The target is the DUF2513 domain-containing protein from Aliivibrio fischeri.

Target sequence: MKGVTVKREIELVRDILFSIEKTDDIKSINTYPLDIVNKHVDLLIEGGFVIKNNYGFDSVFLIDYRLTWNGHEFLDAIRQNEVWSTIKTEFKDASISTIFKVGKELVEGITKKKLEKYIGFES

Starting minibinder sequence: SKEEVERLKRELLRILLKGGKKAKKEAAKVLKKLAKAGYPVEFLENIVEFAVEHGFDEAVRKLVRIAKKLKGEEEAKKVKEKVEEKAEEVRNQ

In silico complex, binder last:
Amino acid sequence: MKGVTVKREIELVRDILFSIEKTDDIKSINTYPLDIVNKHVDLLIEGGFVIKNNYGFDSVFLIDYRLTWNGHEFLDAIRQNEVWSTIKTEFKDASISTIFKVGKELVEGITKKKLEKYIGFES
Amino acid sequence: SKEEVERLKRELLRILLKGGKKAKKEAAKVLKKLAKAGYPVEFLENIVEFAVEHGFDEAVRKLVRIAKKLKGEEEAKKVKEKVEEKAEEVRNQ
């Protein structure tokens, strides 16, 4: 039996961020095994993008999630089609931290109309 | 200063064109100095690491693909021309 190896699925990362933004949970994500989804959530928590909340009342455990400030910035960066397309094709093997930092830098470049400085050798 | 940033970018290009076992360490030092000078380094560092691993020409192709996605074909051509022009200048020194 081949064990489940955690691969960074950049599209799963995006889906998790969107799900948490909309519903504070990951229940709508059924395109991957739950174990893989949870491991990606753990990576996002470790990276400082997601916080896990536990609510225990009268023997009922409720687990939800929320995006940190950086989590919102990450999602905002990959919401832009040009940035997301670039990340999917050119940075898919990079760490989540690297993808966040690059994405944020690219969005800042677009917003400030200085993108050539960030992607070229413009003086 | 702007003069310092330009000197550091030329040194970085020199390191990448030469390549070799020390390229990663040398480039990292230059990137750190660029960051201290206020130049944005997150995207650049990723491209540089790619260049060290896959070669300068592959990194230029990657940069051009990215420029095309972000700015379109005409701007991608300008990026390619500027990088190749600067590389030729460095090779002639």
């Amino acid at each position: 039996m081949k064990g489940v190896t955690v691969k960074r699925e950049i599209e799963l990362v995006r889906d998790i961020l969107f799900s948490i933004e909309k519903t504070d949970d990951i229940k709508s994500i059924n395109t991957y095994p739950l174990d893989i989804v949870n491991k990606h959530v753990d990576l996002l928590i470790e990276g400082g993008f997601v916080i896990k909340n536990n609510y225990g009342f009268d023997s009922v455990f409720l687990i939800d999630y929320r995006l940190t400030w950086n989590g919102h910035e990450f999602l905002d960066a990959i919401r832009q089609n040009e940035v997301w397309s670039t990340i999917k094709t050119e940075f898919k093997d990079a760490s989540i931290s690297t993808i966040f930092k690059v994405g944020k830098e690219l969005v800042e470049g677009i917003t400030k109309k200085k993108l050539e400085k960030y992607i070229g050798f413009e003086s | 200063s702007k003069e310092e940033v330009e000197r550091l970018k030329r040194e970085l290009l020199r390191i990448l064109l030469k390549g070799g076992k020390k390229a990663k360490k040398e480039a990292a030092k230059v990137l750190k100095k660029l960051a201290k000078a206020g130049y944005p380094v997150e995207f650049l560092e990723n491209i540089v690491e790619f260049a060290v691993e896959h070669g300068f020409d592959e990194a230029v192709r990657k940069l051009v693909r990215i420029a095309k996605k972000l700015k379109g074909e005409e701007e991608a051509k300008k990026v390619k021309e500027k990088v190749e022009e600067k590389a030729e200048e460095v090779r002639n020194q």

Every structure, and every gain or loss described here, is computed rather than measured.

The first design mutates the binder from V to T at position 41 and N to Y at 46. In terms of predicted binding, this is an improvement over the starting sequence. Loop position 41 keeps its backbone hydrogen bond to target E105. In helix 3, N46 touched only target F91, whereas Y46 also reaches A94. The larger ring plausibly covers more nonpolar surface, though the mutations are not tested separately. Both enter the parent sequence for the next design.

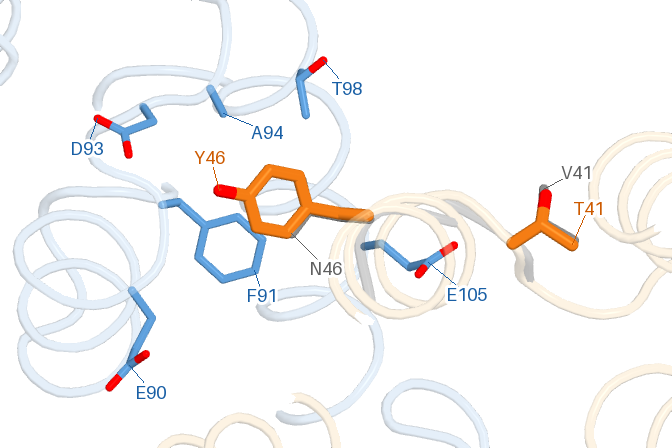
N to Y at 46 and V to T at 41 near target F91, A94 and E105, with old side chains gray, new ones orange and target residues blue. Dashes in these pictures mark polar contacts in a single prediction; a bond that most other predictions lack is treated as absent in the text.

When you put F to D at position 43, L to A at 70, V to F at 79 and K to R at 86 into the binder, predicted affinity falls sharply. No reliable binding arrangement emerges. In the parent, F43 lies against target F91, V102, L106 and I119, a greasy patch where burying a carboxylate should be costly. Alanine at 70 would also shorten the reach toward target L106 and L115.

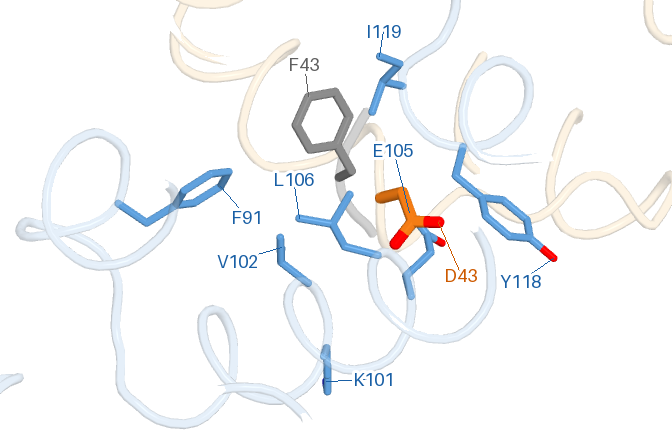
F to D at 43, overlaid on the parent's pose, by target F91, L106 and I119.

With K to I at position 69 and K to Q at 86, the modelled complex seems more tightly bound. In helix 4, K69 lay along target S85, T86 and T89; I69 exchanges T89 for E82. A compact nonpolar side chain may settle here more easily than flexible lysine. Position 86 only grazed target E122 and now has no lasting contact. Both mutations are kept.

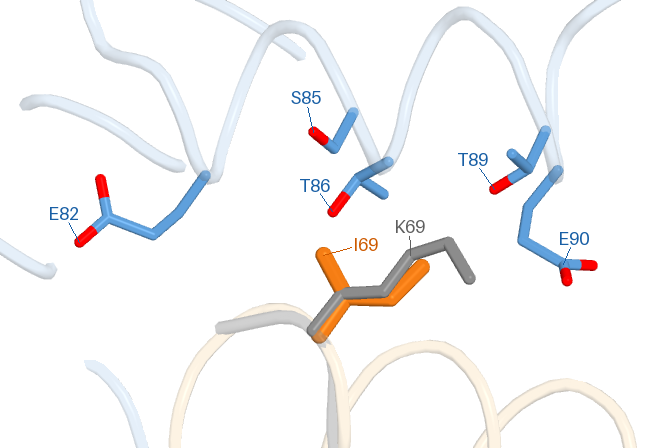
K to I at 69 beside target E82, S85, T86 and T89.

Next come K to M at position 62 and K to Q at 71. The predicted outcome is a greatly destabilized complex, too uncertain to interpret. Both lysines sit in helix 4 and form salt bridges, K62 with target E90 and K71 with target E116. K62 also hydrogen bonds to the E90 backbone. Neither replacement is charged, so either loss could matter.

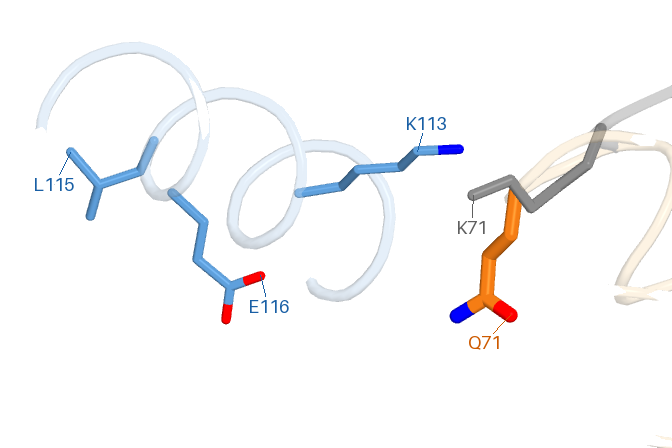
K to Q at 71 near target L115 and E116.

Bearing K to Y at position 9 and I to Y at 66, the binder is expected to bind far less strongly. Its placement becomes uncertain. K9, in helix 1, only brushes target E122, but I66 nestles against target T86, E90 and F91. Crowding by a long ring at 66 is the likelier explanation.

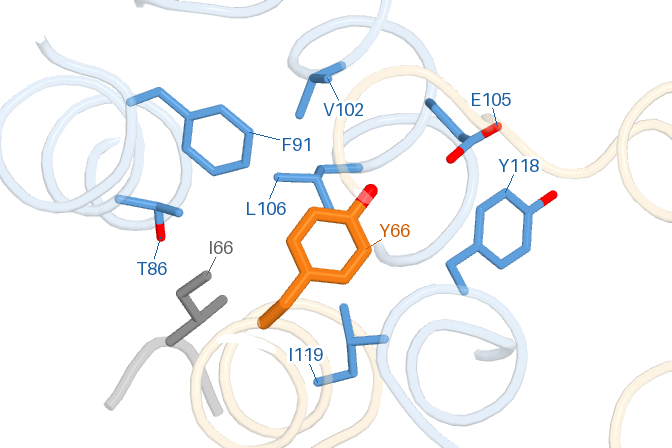
I to Y at 66, superimposed on the parent's pose, near target T86 and F91.

In terms of predicted binding, T to H at position 41, E to Y at 42, K to H at 62 and L to F at 70 make a large step backward. The model finds no dependable fit. Rings now replace T41 and E42 beside target E105, and L70 against target E82, L106 and L115. Histidine is also shorter than K62 and mostly neutral, a poor substitute in the bridge to target E90. No single cause can be assigned.

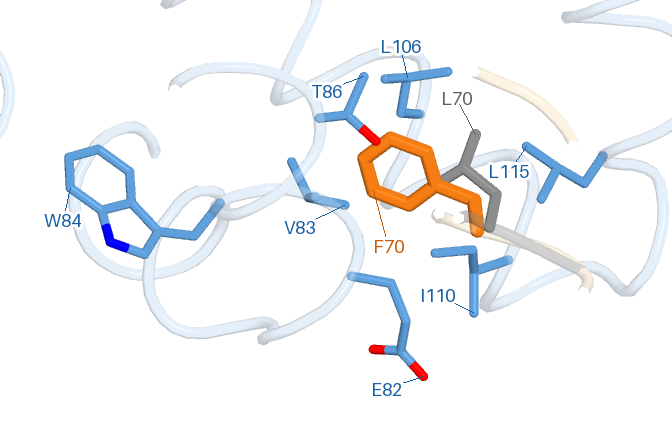
L to F at 70, placed on the parent's pose, near target E82, L106 and L115.

When you put L to F at position 44 and K to M at 62 into the binder, computed affinity drops steeply. Again the docking is unresolved. L44, in helix 3, makes only glancing contact with target E105. Methionine at 62 keeps much of lysine's length but lacks the amine that binds target E90, and its recurrence in weakened designs suggests that the amine matters.

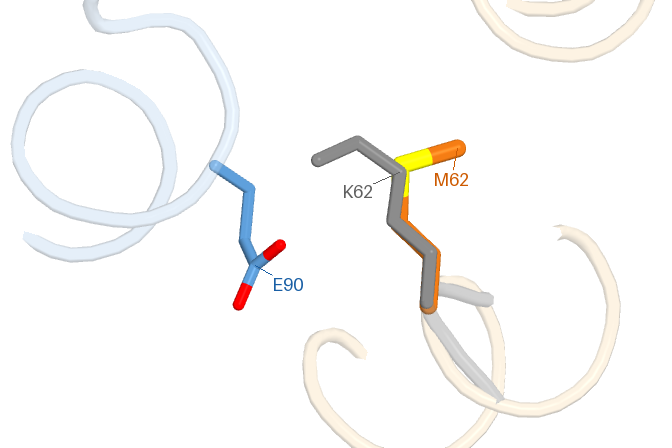
K to M at 62, overlaid on the parent's pose, opposite target E90.

With F to N at position 43 and K to R at 82, the modelled complex seems much looser. It has no trustworthy geometry. Arginine preserves the charge at binder position 82, which lies in helix 5 against target F121 and S123. Asparagine is the more drastic change: even without a charge, a small polar group is probably a poor match for the hydrophobic patch that F43 covers.

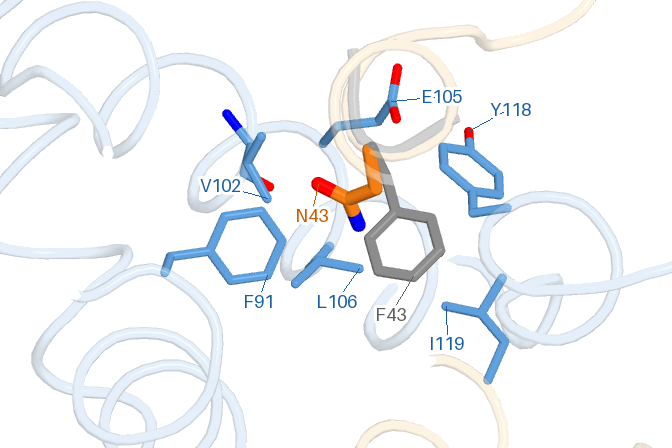
F to N at 43, set on the parent's pose, among target F91, V102, L106 and I119.

For L to Y at position 63 and I to V at 66, the computed outcome is severe destabilization. The binder finds no clear seat on the target. L63 rests on target I119, where tyrosine adds bulk and a hydroxyl, while valine at 66 removes a carbon from the contact with target T86, E90 and F91. This face of helix 4 may need closely matched shapes.

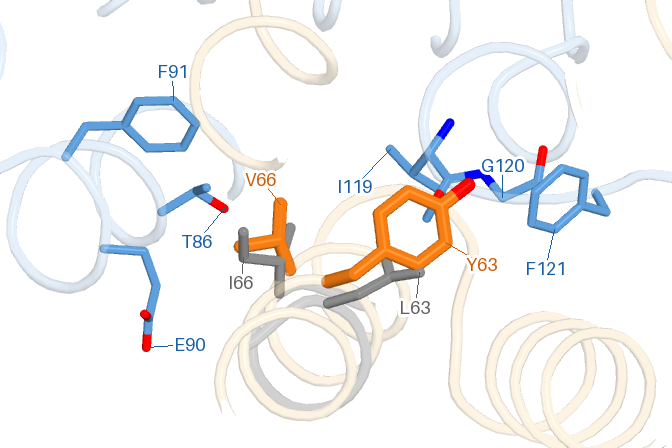
I to V at 66 and L to Y at 63, overlaid on the parent's pose, near target T86, F91 and I119.

Bearing E to D at position 42, Y to L at 46, L to N at 70 and K to E at 71, the binder is predicted to hold the target much more weakly. No convincing complex forms. E71 would face target E116 with a like charge, and N70 would bring a polar amide to target L106 and L115. Positions 42 and 46 also lose reach, so several penalties may add up.

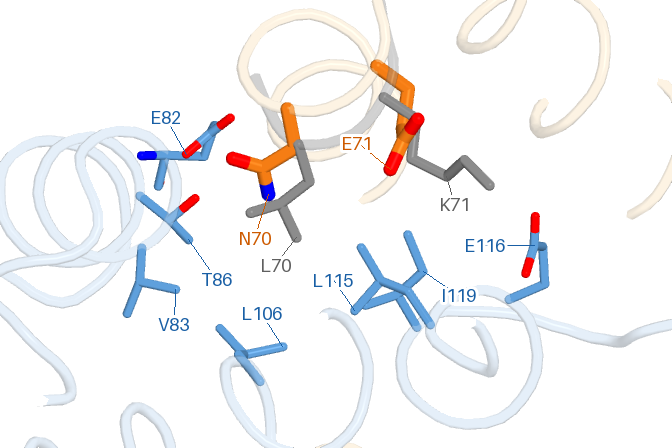
L to N at 70 and K to E at 71, laid over the parent's pose, near target L106, L115 and E116.

In terms of predicted binding, Y to F at position 46, L to A at 70, K to V at 71 and K to F at 82 are a major setback. The new contacts cannot be read reliably. Position 46 loses only a hydroxyl, but A70 gives up most of the side chain that meets target L106 and L115, and V71 cannot bridge to target E116. Lost packing at 70 is one plausible cause.

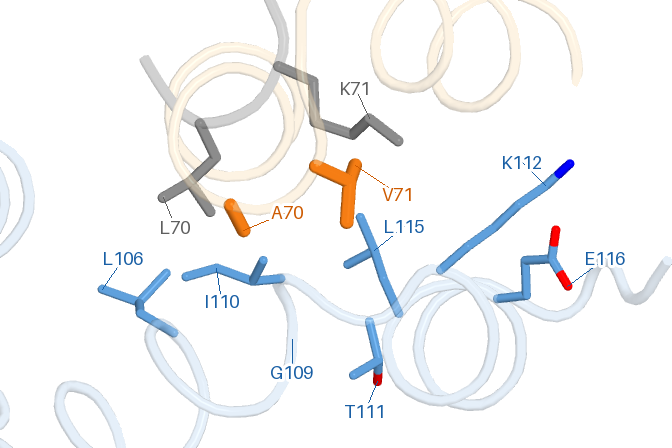
L to A at 70 and K to V at 71 near target L106, L115 and E116.

When you put K to I at position 2, L to F at 44, K to Q at 71 and E to K at 85 into the binder, predicted affinity rises. F44 now lies against target F121, an aromatic pairing that leucine did not offer. Q71 keeps its contact with target L115 but gives up the E116 salt bridge. Positions 2 and 85 have no persistent target contact before or after.

Elsewhere, binder E6 and K9 gain hydrogen bonds to target S123 and the F121 backbone, respectively, and binder T41 settles against target E105 as binder P40 loses its contacts. A better grip on the target's tail may explain the gain, though no mutation is isolated. All four join the parent sequence. Since F44 and Q71 are tolerated here, their earlier pairings with M62 point more firmly to the loss of K62.

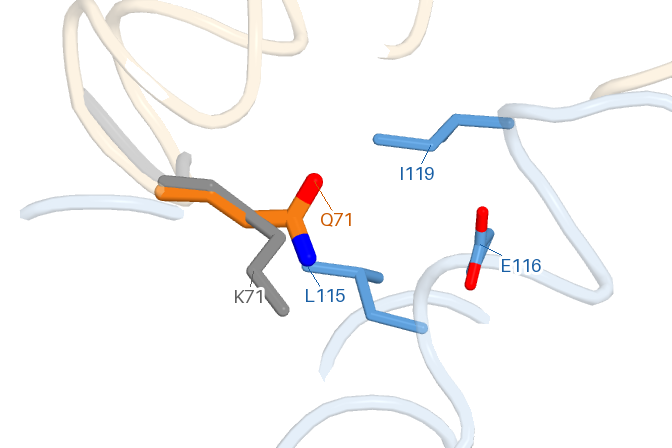
K to Q at 71 beside target L115, E116 and I119.

With K to V at position 9, F to L at 44, K to Q at 62 and V to A at 79, the modelled complex seems far more loosely bound. Its orientation is in doubt. V79 scarcely meets target I119, but the other mutations strike established contacts. Valine's side chain cannot hydrogen bond to target F121, leucine removes the ring lying against it, and glutamine cannot form a salt bridge with target E90.

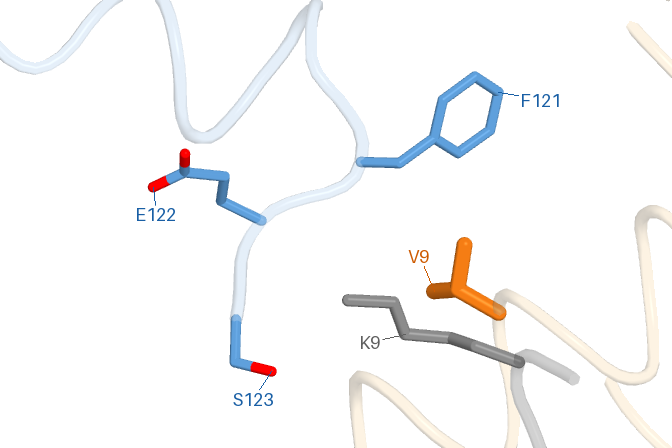
K to V at 9, superimposed on the parent's pose, near target F121, E122 and S123.

The next design carries Y to W at position 46 and L to F at 63. The predicted outcome is a strongly destabilized complex with no settled arrangement. Y46 meets target F91 and A94, while L63 now touches both target I119 and F121. Both replacements are hydrophobic but larger, so overpacking is a reasonable inference, and it would also fit tyrosine at 63.

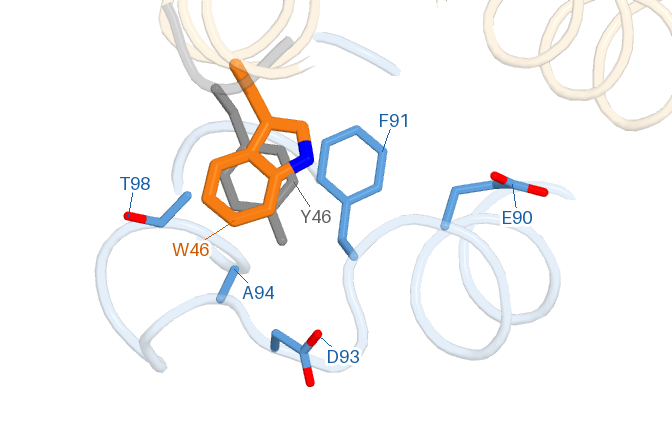
Y to W at 46 near target F91, D93 and A94.

Bearing K to R at position 9, F to A at 43, Y to D at 46 and I to L at 66, the binder is expected to bind much less strongly. The model cannot place it securely. A43 and D46 remove both helix 3 rings that contact target F91, probably leaving that surface poorly covered. Any effect of the milder mutations at 9 and 66 is masked.

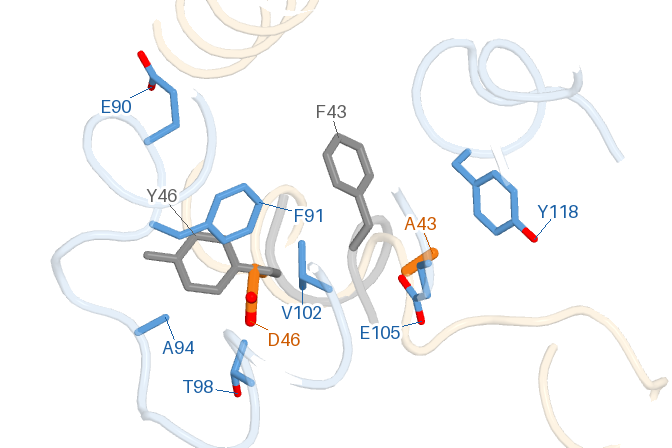
F to A at 43 and Y to D at 46, overlaid on the parent's pose, near target F91, A94 and V102.

In terms of predicted binding, E to K at position 6, E to D at 42, F to W at 43 and R to K at 65 are a long step backward. Here the contacts can be compared. K6 loses the hydrogen bond to target S123. D42 loses its contacts with target T98 and V102, including the T98 hydrogen bond, and brings its negative charge close to target E105. W43 keeps most of phenylalanine's partners but not target L106, and K65 touches target E90 without arginine's salt bridge. Binder K9 also releases target F121, although binder L13 and L16 now touch it. These conservative swaps at 42, 43 and 65 apparently preserve the chemistry but not the fit.

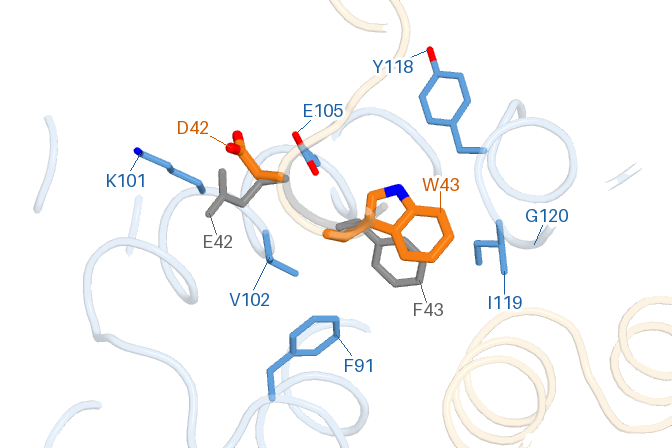
F to W at 43 and E to D at 42 near target F91, K101, E105 and Y118.

The best design overall is the twelfth, predicted to bind far better than the start and with a confidently modelled interface. It carries I2, T41, F44, Y46, I69, Q71, K85 and Q86.

Final sequence: SIEEVERLKRELLRILLKGGKKAKKEAAKVLKKLAKAGYPTEFFEYIVEFAVEHGFDEAVRKLVRIAKILQGEEEAKKVKEKVEKQAEEVRNQ

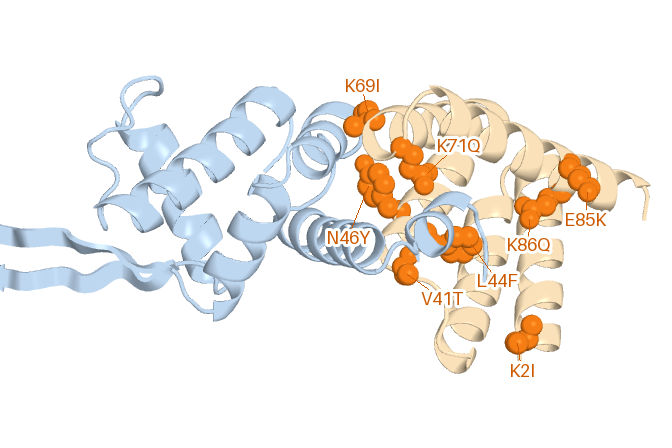
The final complex, with the target pale blue, the binder pale orange and side chains that differ from the start as orange spheres.

The predictions favor a closely fitted hydrophobic center, although every preference is inferred from combined mutations. On binder helix 3, that means F43 against target F91, V102, L106, Y118 and I119, with Y46 over F91 and A94, and F44 on F121. On helix 4, they favor medium aliphatic side chains: L63 against target I119 and F121, I66 against T86 and F91, and I69 and L70 near E82.

Around this center, they favor long positive side chains, binder K62 and R65, at target E90. Binder E42 reaches target T98, the backbone at 42 and 43 hydrogen bonds to target E105, and binder E6 and K9 hold the target's tail. The salt bridge from binder position 71 appears dispensable. The predictions argue against small or polar residues at 43 and 70, added bulk at 63 or 66, and removing the charge at 62.